# A nanobody interface with a DUF4390 domain-containing protein

The starting design was a nanobody (VHH) modelled against the strands and adjoining loops of a DUF4390 domain-containing protein from Gemmatimonadota. All structures and changes in binding described here were predicted by computation, and none was measured.

Target sequence: MRLAVLLGALLAGRLGGQERPALRVDLGGTDPPEALVSVRDLLSEQRFLQALESGFPLYVEYQVTLRRTGSWRDRTVGQPVVWEYVVLLDPVRERFTVETPDGTESLPDRGALRPRLAQVYRVPLDPGAPGEYYYAGEVTARTLSDQDVDETFAWLKGQSGRPGLLDRIARRVLVEVAPLPRLKLSARSAMFVWR

Starting nanobody: QVQLQESGGGLVQAGGSLRLSCAASGRILRRSEVGWYRQAPGKERELVATISRLGSILYADSVRGRFTIARDNAKNTVYLQMNSLNPEDTAVYYCNAFRFNPPGGKYDNYWGQGTQVTVSS

The predicted pose of the binder on its target:
Amino acid sequence: MRLAVLLGALLAGRLGGQERPALRVDLGGTDPPEALVSVRDLLSEQRFLQALESGFPLYVEYQVTLRRTGSWRDRTVGQPVVWEYVVLLDPVRERFTVETPDGTESLPDRGALRPRLAQVYRVPLDPGAPGEYYYAGEVTARTLSDQDVDETFAWLKGQSGRPGLLDRIARRVLVEVAPLPRLKLSARSAMFVWR
Amino acid sequence: QVQLQESGGGLVQAGGSLRLSCAASGRILRRSEVGWYRQAPGKERELVATISRLGSILYADSVRGRFTIARDNAKNTVYLQMNSLNPEDTAVYYCNAFRFNPPGGKYDNYWGQGTQVTVSS
């Protein structure tokens, strides 16, 4: 293992670790219970942080569905609940931003970013009928390529103030390596009965 | 009263194309995840496509590669381009505007009246 770690150090200090990003979907104390949704240790996937430091945005998308159990199959109740944000690093100012549809949050460093990425979200869905239910959650985190920005996330180009020189050099290196980092996490809540 | 208005439905032969439009007053479409859903007779309403507030798109497997959702914020309109239609696409198509306001537990949910799409064989 130490031999592989030493070779990994050539890749900008990748550290072997036992922590893995994980999605949790817990039941809250409301009636009916709401989903309490969080991701821990997202930045323990060091390729995301390396890509952020190289000027590539990190896109994070959550999806939560309420599921009703059935004798032959489970069914989704209502609509999927989806929300998202994009993380950027300004390497000159050494600040992170979290971009949402509702605005921009500026964060001074990784120490502020980590708890923000681990934020707990409350997702209340209405079962609508008696039955046995659970919440199913999914998180997709991925580094956005230049093509992603040009085609889908063009509004990110309006986030001026990012330096271009280091950005172009680092992005070239990352693009020539295997596909940009991506992660998909899934979890379910405990079952609950709704009367 | 905020309302969503679908248009562009109709009768078309298999293999043909239709483009659905969803319009609303105000900023509701711009500030929402917008989706197209469909309901065939005797079946539950199902997701066809969504476009998020940040521009991410999701398609149902049954329509991937044939349908395209697009948002025009300047016109406050969302389109569903439907190509290579087959009789299984026959349904009432509904526009939906959905806004979840994280991290809190509130959301807004608006539906249109629906537009009929009929694909003849």

Residues are numbered sequentially along each chain, without an antibody scheme, and belong to the nanobody unless assigned to the target.

In CDR3, Phe98, Phe100 and Pro102 covered a hydrophobic patch formed by target Val81, Trp83, Tyr121 and Val123, with Pro103 alongside. Target Gln79 lay against framework Tyr37 and Trp111 and was hydrogen bonded by Asn96 and Asn109. In CDR2, Ser52 and Leu54 met target Glu84, while Arg53 joined Arg99 of CDR3 in forming salt bridges with target Asp102. Each variant was built on, and compared with, the best design so far, termed the reference.

## CDR2 and CDR3 on the target strands

Ser56Ala/Gly105Pro was predicted to impair binding severely. Ser56 had only grazed target Tyr59, Glu61 and Glu84, and Gly105 target Arg122 and Pro124, yet the variant could not be placed reliably. Proline may have excluded a loop conformation open to glycine, although the mutations were not separated.

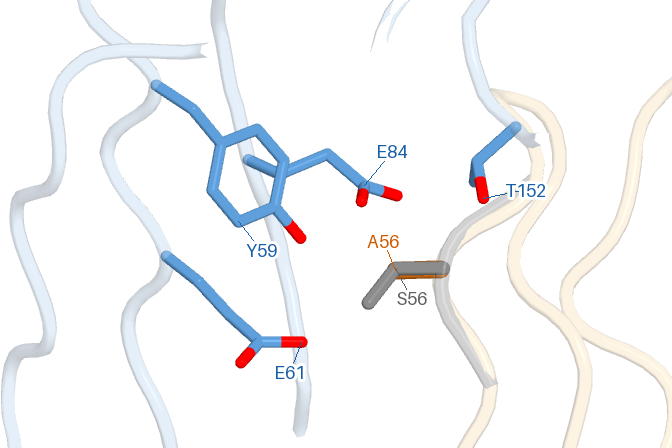
Ser56Ala laid onto the reference pose, with the old side chain gray, the new one orange and target Tyr59, Glu61, Glu84 and Thr152 blue. Throughout, dashed lines are the polar contacts of just the one model drawn; the description keeps to bonds found in a majority of the models.

With Ser52Lys, predicted affinity fell sharply. Serine had formed a hydrogen bond with target Glu84, and the lysine variant gave no dependable complex. Although lysine complements glutamate in charge, its length probably could not be accommodated where a short hydroxyl side chain had fitted.

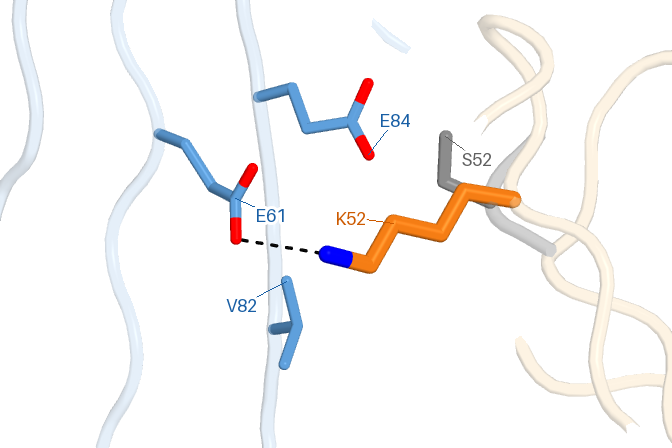
Ser52Lys beside target Glu61, Val82 and Glu84.

Phe98Tyr caused a large decrease in predicted affinity. The phenylalanine had rested on target Val81, and adding a hydroxyl left the binding mode unresolved. This suggested a closely fitted site with little allowance for extra bulk or polarity.

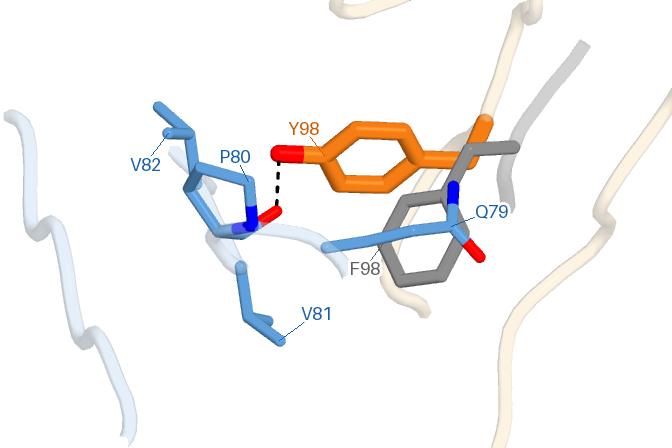
Phe98Tyr with target Gln79, Pro80, Val81 and Val82.

Pro103Asp was predicted to improve binding greatly, and the variant became the reference. Proline had lain against target Gln119 and Tyr121 and shared a backbone hydrogen bond with target Arg122, whereas aspartate kept no persistent contact. Elsewhere, Arg53 gained packing against target Glu84. The local contacts did not explain the gain, though releasing the proline constraint may have let the loops settle more favorably.

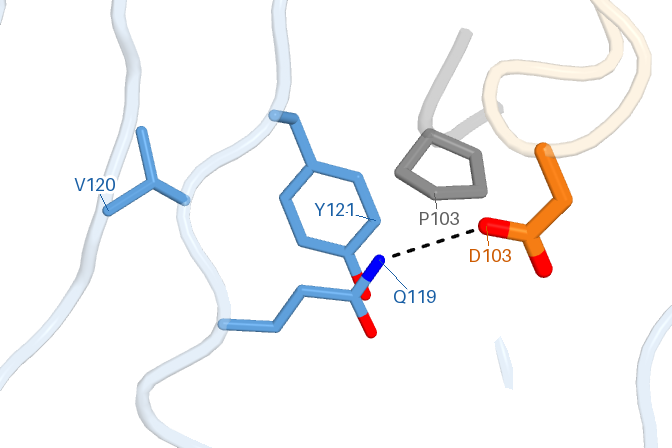
Pro103Asp near target Gln119, Val120 and Tyr121.

## CDR1, the acidic surface and target Gln79

Predicted affinity fell with Ser32Asn/Arg53Ala. Position 32 made no lasting contact in either form, but Arg53 had by now formed a salt bridge with target Glu84, which alanine merely brushed. The nanobody shifted, bringing Leu54 onto target Phe153. Loss of the charge pair was a plausible cause, though it was not isolated.

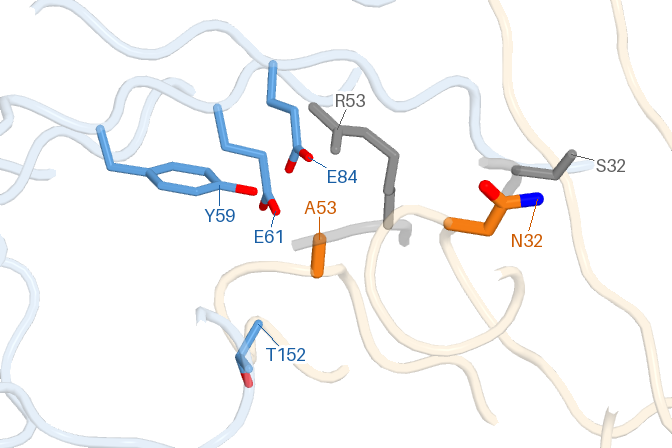
Ser32Asn/Arg53Ala with target Tyr59, Glu61, Glu84 and Thr152.

The CDR1 mutation Arg31Ser lowered predicted affinity markedly. Arginine had only skimmed target Pro101, and serine had no stable partner, while Arg53 gained contact with target Trp155 and Asp61 paired with target Arg73. These contacts did not account for so large a loss; a longer-range attraction between Arg31 and the acidic surface was one possibility.

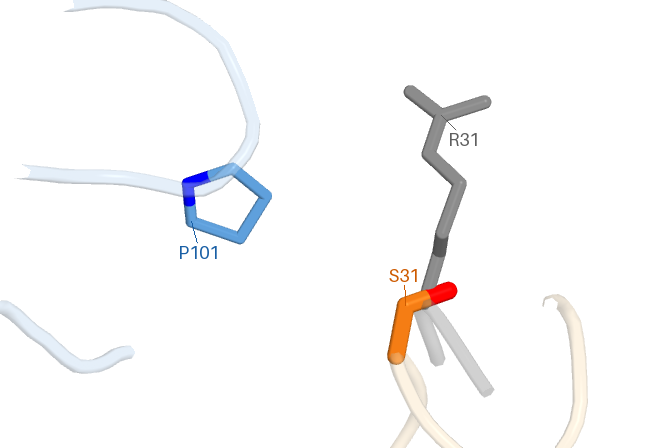
Arg31Ser next to target Pro101.

For Ser32Asn/Asn109Asp, predicted affinity increased, and both mutations were carried forward. Position 32 still lacked a regular partner, and Asp109 preserved the hydrogen bond to target Gln79, whose amide can donate to a carboxylate. As the nanobody repositioned, framework Glu46 formed a salt bridge with target Arg75, Phe100 exchanged target Trp83 for Pro124, and Tyr107 lost its hydrogen bond to the target Pro124 backbone. The benefit may have come from this rearrangement and could not be assigned to either mutation.

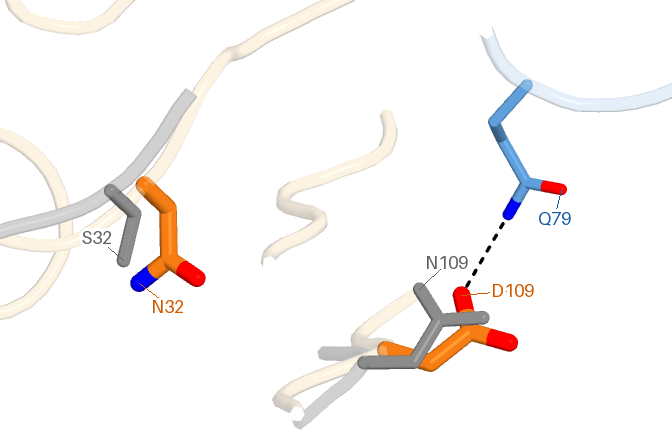
Ser32Asn/Asn109Asp with target Gln79.

## The hydrophobic patch and its flanks

Thr50Glu/Phe100His produced a steep fall in predicted affinity. Thr50 had contacted target Pro80, and Phe100 target Val81, Val123 and Pro124; the variant had no credible placement. Both mutations put more polar groups against nonpolar surfaces, so either could have been responsible.

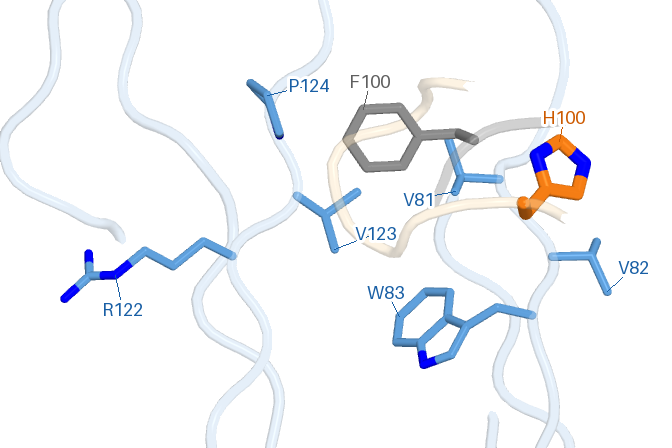
Phe100His among target Val81, Trp83, Val123 and Pro124.

Leu54Val/Pro102Ala was predicted to impair binding substantially. Valine retained target Tyr59 and Glu84 but traded target Phe153 for Val86, while alanine kept target Tyr121 and lost Trp83. The nanobody moved: Arg31 engaged target Pro101 and Asp102, but Glu46 lost its salt bridge, and Leu47 and Thr50 left target Pro80. The new polar contacts apparently did not compensate for what was lost with the smaller side chains.

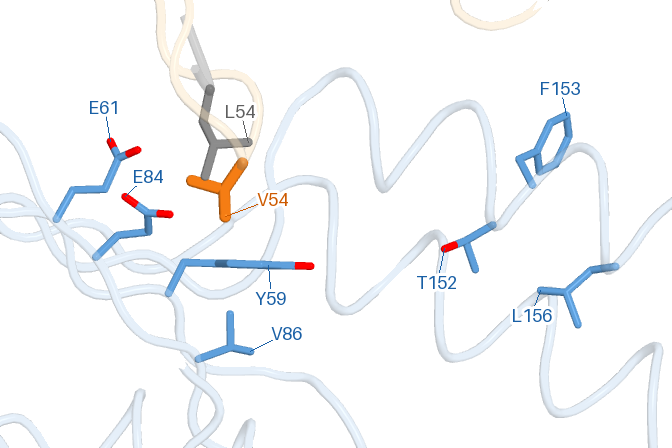
Leu54Val with target Tyr59, Glu84, Val86 and Phe153.

Predicted affinity rose with Asn101Tyr, which was incorporated into the reference. A hydrogen bond from asparagine to target Asp102 gave way to tyrosine packing against target Pro101 and Asp102. Arg99 also reached target Pro101, Leu54 added target Glu61, and Phe100 returned from target Pro124 to Trp83. Aromatic rings sit well against proline, and this broader contact probably outweighed the hydrogen bond.

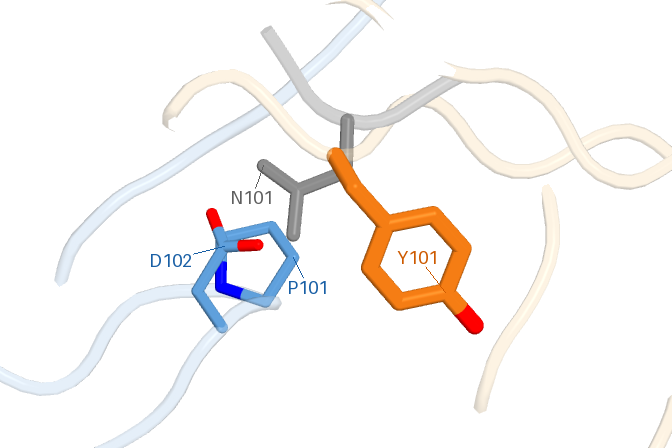
Asn101Tyr beside target Pro101 and Asp102.

Glu33Leu/Leu54Phe left predicted affinity essentially unchanged and was not retained. Leu33 settled on target Pro80 and Val82, which glutamate had scarcely reached. Phe54 kept target Tyr59 and packed against target Arg142, Leu144, Asp148 and Thr152, but gave up target Glu61 and Glu84 and a backbone hydrogen bond to target Arg142. Gains and losses appeared to balance.

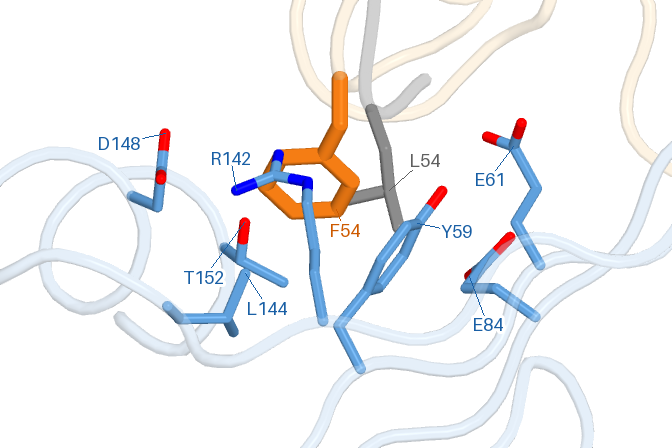
Leu54Phe with target Tyr59, Arg142, Leu144, Asp148 and Thr152.

With Phe98Tyr/Pro102Leu, predicted affinity decreased greatly. Tyr98 formed a hydrogen bond to the target Pro80 backbone but left target Val81, and Leu102 held target Trp83 and Tyr121 without reaching target Pro101. In the shifted complex, Phe100 also lost target Trp83. The result agreed with that of Phe98Tyr alone, leaving the contribution of leucine uncertain.

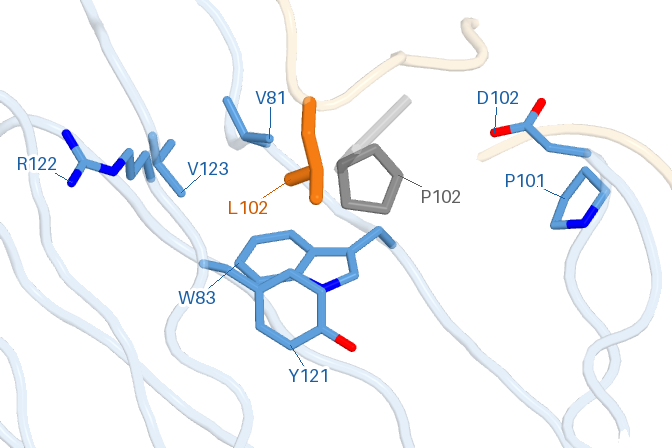
Pro102Leu near target Trp83, Pro101 and Tyr121.

Pro102Ser/Gly105Ile was predicted to impair binding heavily. Pro102 had fitted against target Trp83, Pro101 and Tyr121, with Gly105 at the edge of target Pro124, and no trustworthy arrangement emerged for the variant. Removing the proline ring and replacing glycine with a branched residue could each have distorted CDR3.

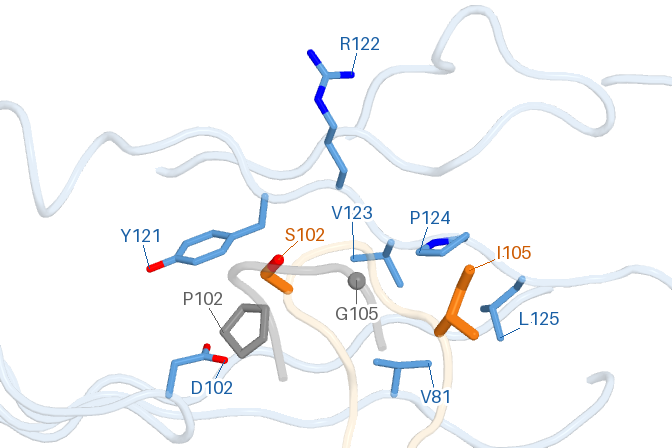
Pro102Ser/Gly105Ile laid onto the reference pose, with target Tyr121, Arg122, Val123 and Pro124.

A large fall in predicted affinity followed Leu54Asp/Tyr101Gln. Leu54 had packed against target Tyr59, Glu61 and Glu84, and Tyr101 against target Pro101 and Asp102; the variant could not be positioned with confidence. Aspartate was likely repelled by the target glutamates, while glutamine lacked the aromatic face of tyrosine.

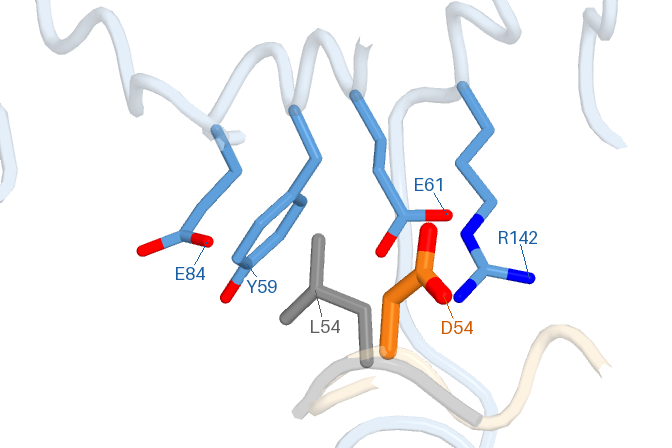
Leu54Asp laid onto the reference pose, with target Tyr59, Glu61, Glu84 and Arg142.

## The CDR1 and CDR2 side of the interface

Glu33Leu alone made no appreciable difference to predicted affinity, and the reference stood. Leucine again turned a marginal approach to target Pro80 and Val82 into packing, which evidently added little. By extension, the accompanying Leu54Phe had probably been close to neutral as well.

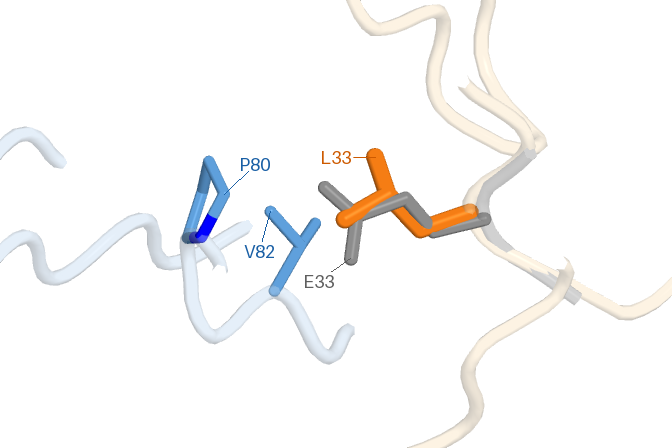
Glu33Leu beside target Pro80 and Val82.

Predicted affinity fell steeply with Ser56Arg. Serine had hydrogen bonded to target Glu61, whereas arginine formed salt bridges with target Glu61 and Glu138, lay against target Gln63 and hydrogen bonded to target Thr140. However, Leu54 lost target Glu61, and both Tyr101 and Pro102 lost target Pro101. The long side chain may have secured its polar contacts at the expense of the wider fit.

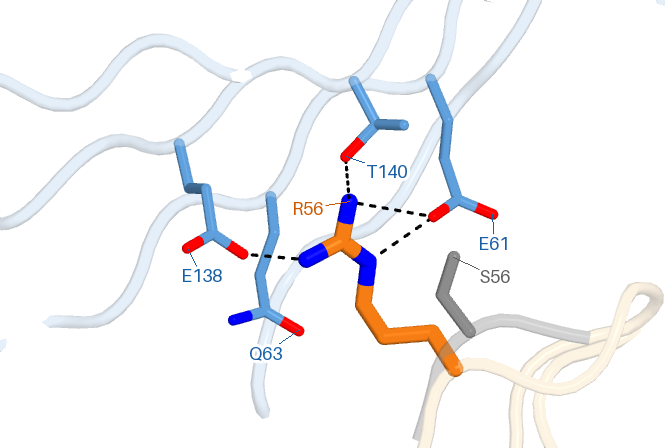
Ser56Arg with target Glu61, Gln63, Glu138 and Thr140.

The charge reversal Arg30Asp left predicted affinity about level and was not carried forward. Neither residue engaged the target consistently, suggesting that this CDR1 position lay outside the working interface.

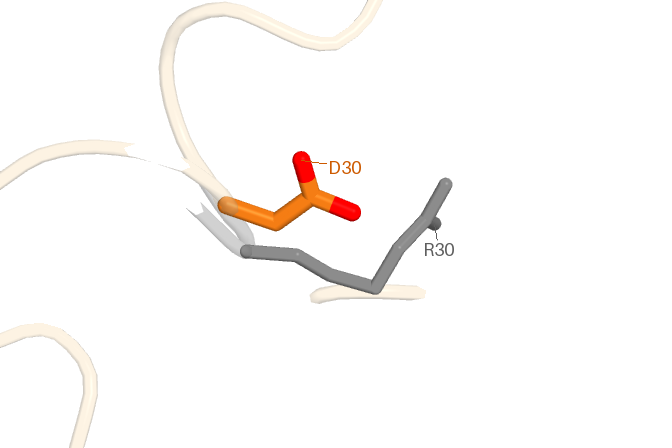
Arg30Asp, with no target residue close enough to be drawn.

Arg53Tyr/Leu58Ile was predicted to impair binding strongly. Tyr53 packed against and hydrogen bonded to target Trp155, replacing the salt bridge to target Glu84. Ile58 kept target Pro80 and added Gln63, and Ser52 gained target Val82. As in the Arg53Ala variant, the missing charge pair was a likely explanation, although a second mutation again prevented firm attribution.

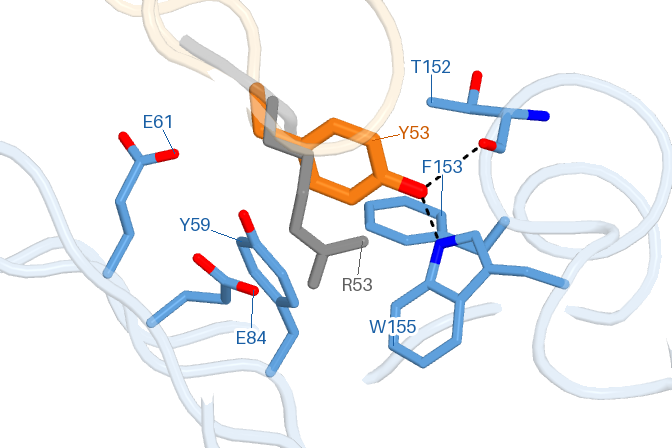
Arg53Tyr with target Tyr59, Glu61, Glu84 and Trp155.

## The interface as a whole

The best design carried Ser32Asn/Asn101Tyr/Pro103Asp/Asn109Asp. Its predicted affinity was much higher than that of the starting nanobody, and its interface was modelled with confidence. Asp103 now touched target Asp102 and formed a backbone hydrogen bond with it, despite their like charges.

Final nanobody: QVQLQESGGGLVQAGGSLRLSCAASGRILRRNEVGWYRQAPGKERELVATISRLGSILYADSVRGRFTIARDNAKNTVYLQMNSLNPEDTAVYYCNAFRFYPDGGKYDDYWGQGTQVTVSS

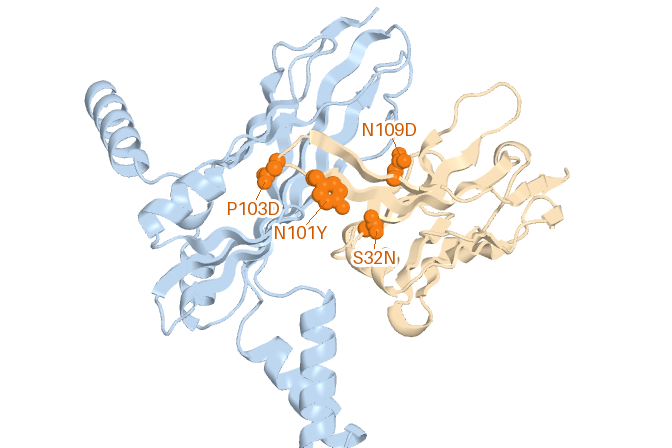
The final complex, with the target pale blue, the nanobody pale orange and side chains that differ from the start as orange spheres.

The predictions favored a CDR3 that presented rings to the target: Phe98 and Phe100 on the target Val81 patch, Tyr101 on target Pro101 and Asp102, and probably Pro102, which was only ever replaced alongside another residue. Aspartate was much preferred to proline at position 103. Tyr37, Asn96 and Asp109 held target Gln79, while framework Glu46 paired with target Arg75.

Against target Glu61 and Glu84, the predictions favored small hydrogen-bonding serines at positions 52 and 56 and, on the evidence of paired mutations, arginine at 53 and a large hydrophobic residue at 54. Positions 30 and 33 tolerated the substitutions tried, whereas Arg31 was best retained. The changes to avoid were long basic side chains at 52 or 56, a hydroxyl on Phe98, and probably polar replacements at the hydrophobic contacts or substitution of Gly105. Additional contacts did not in themselves raise predicted affinity, particularly when they displaced existing packing.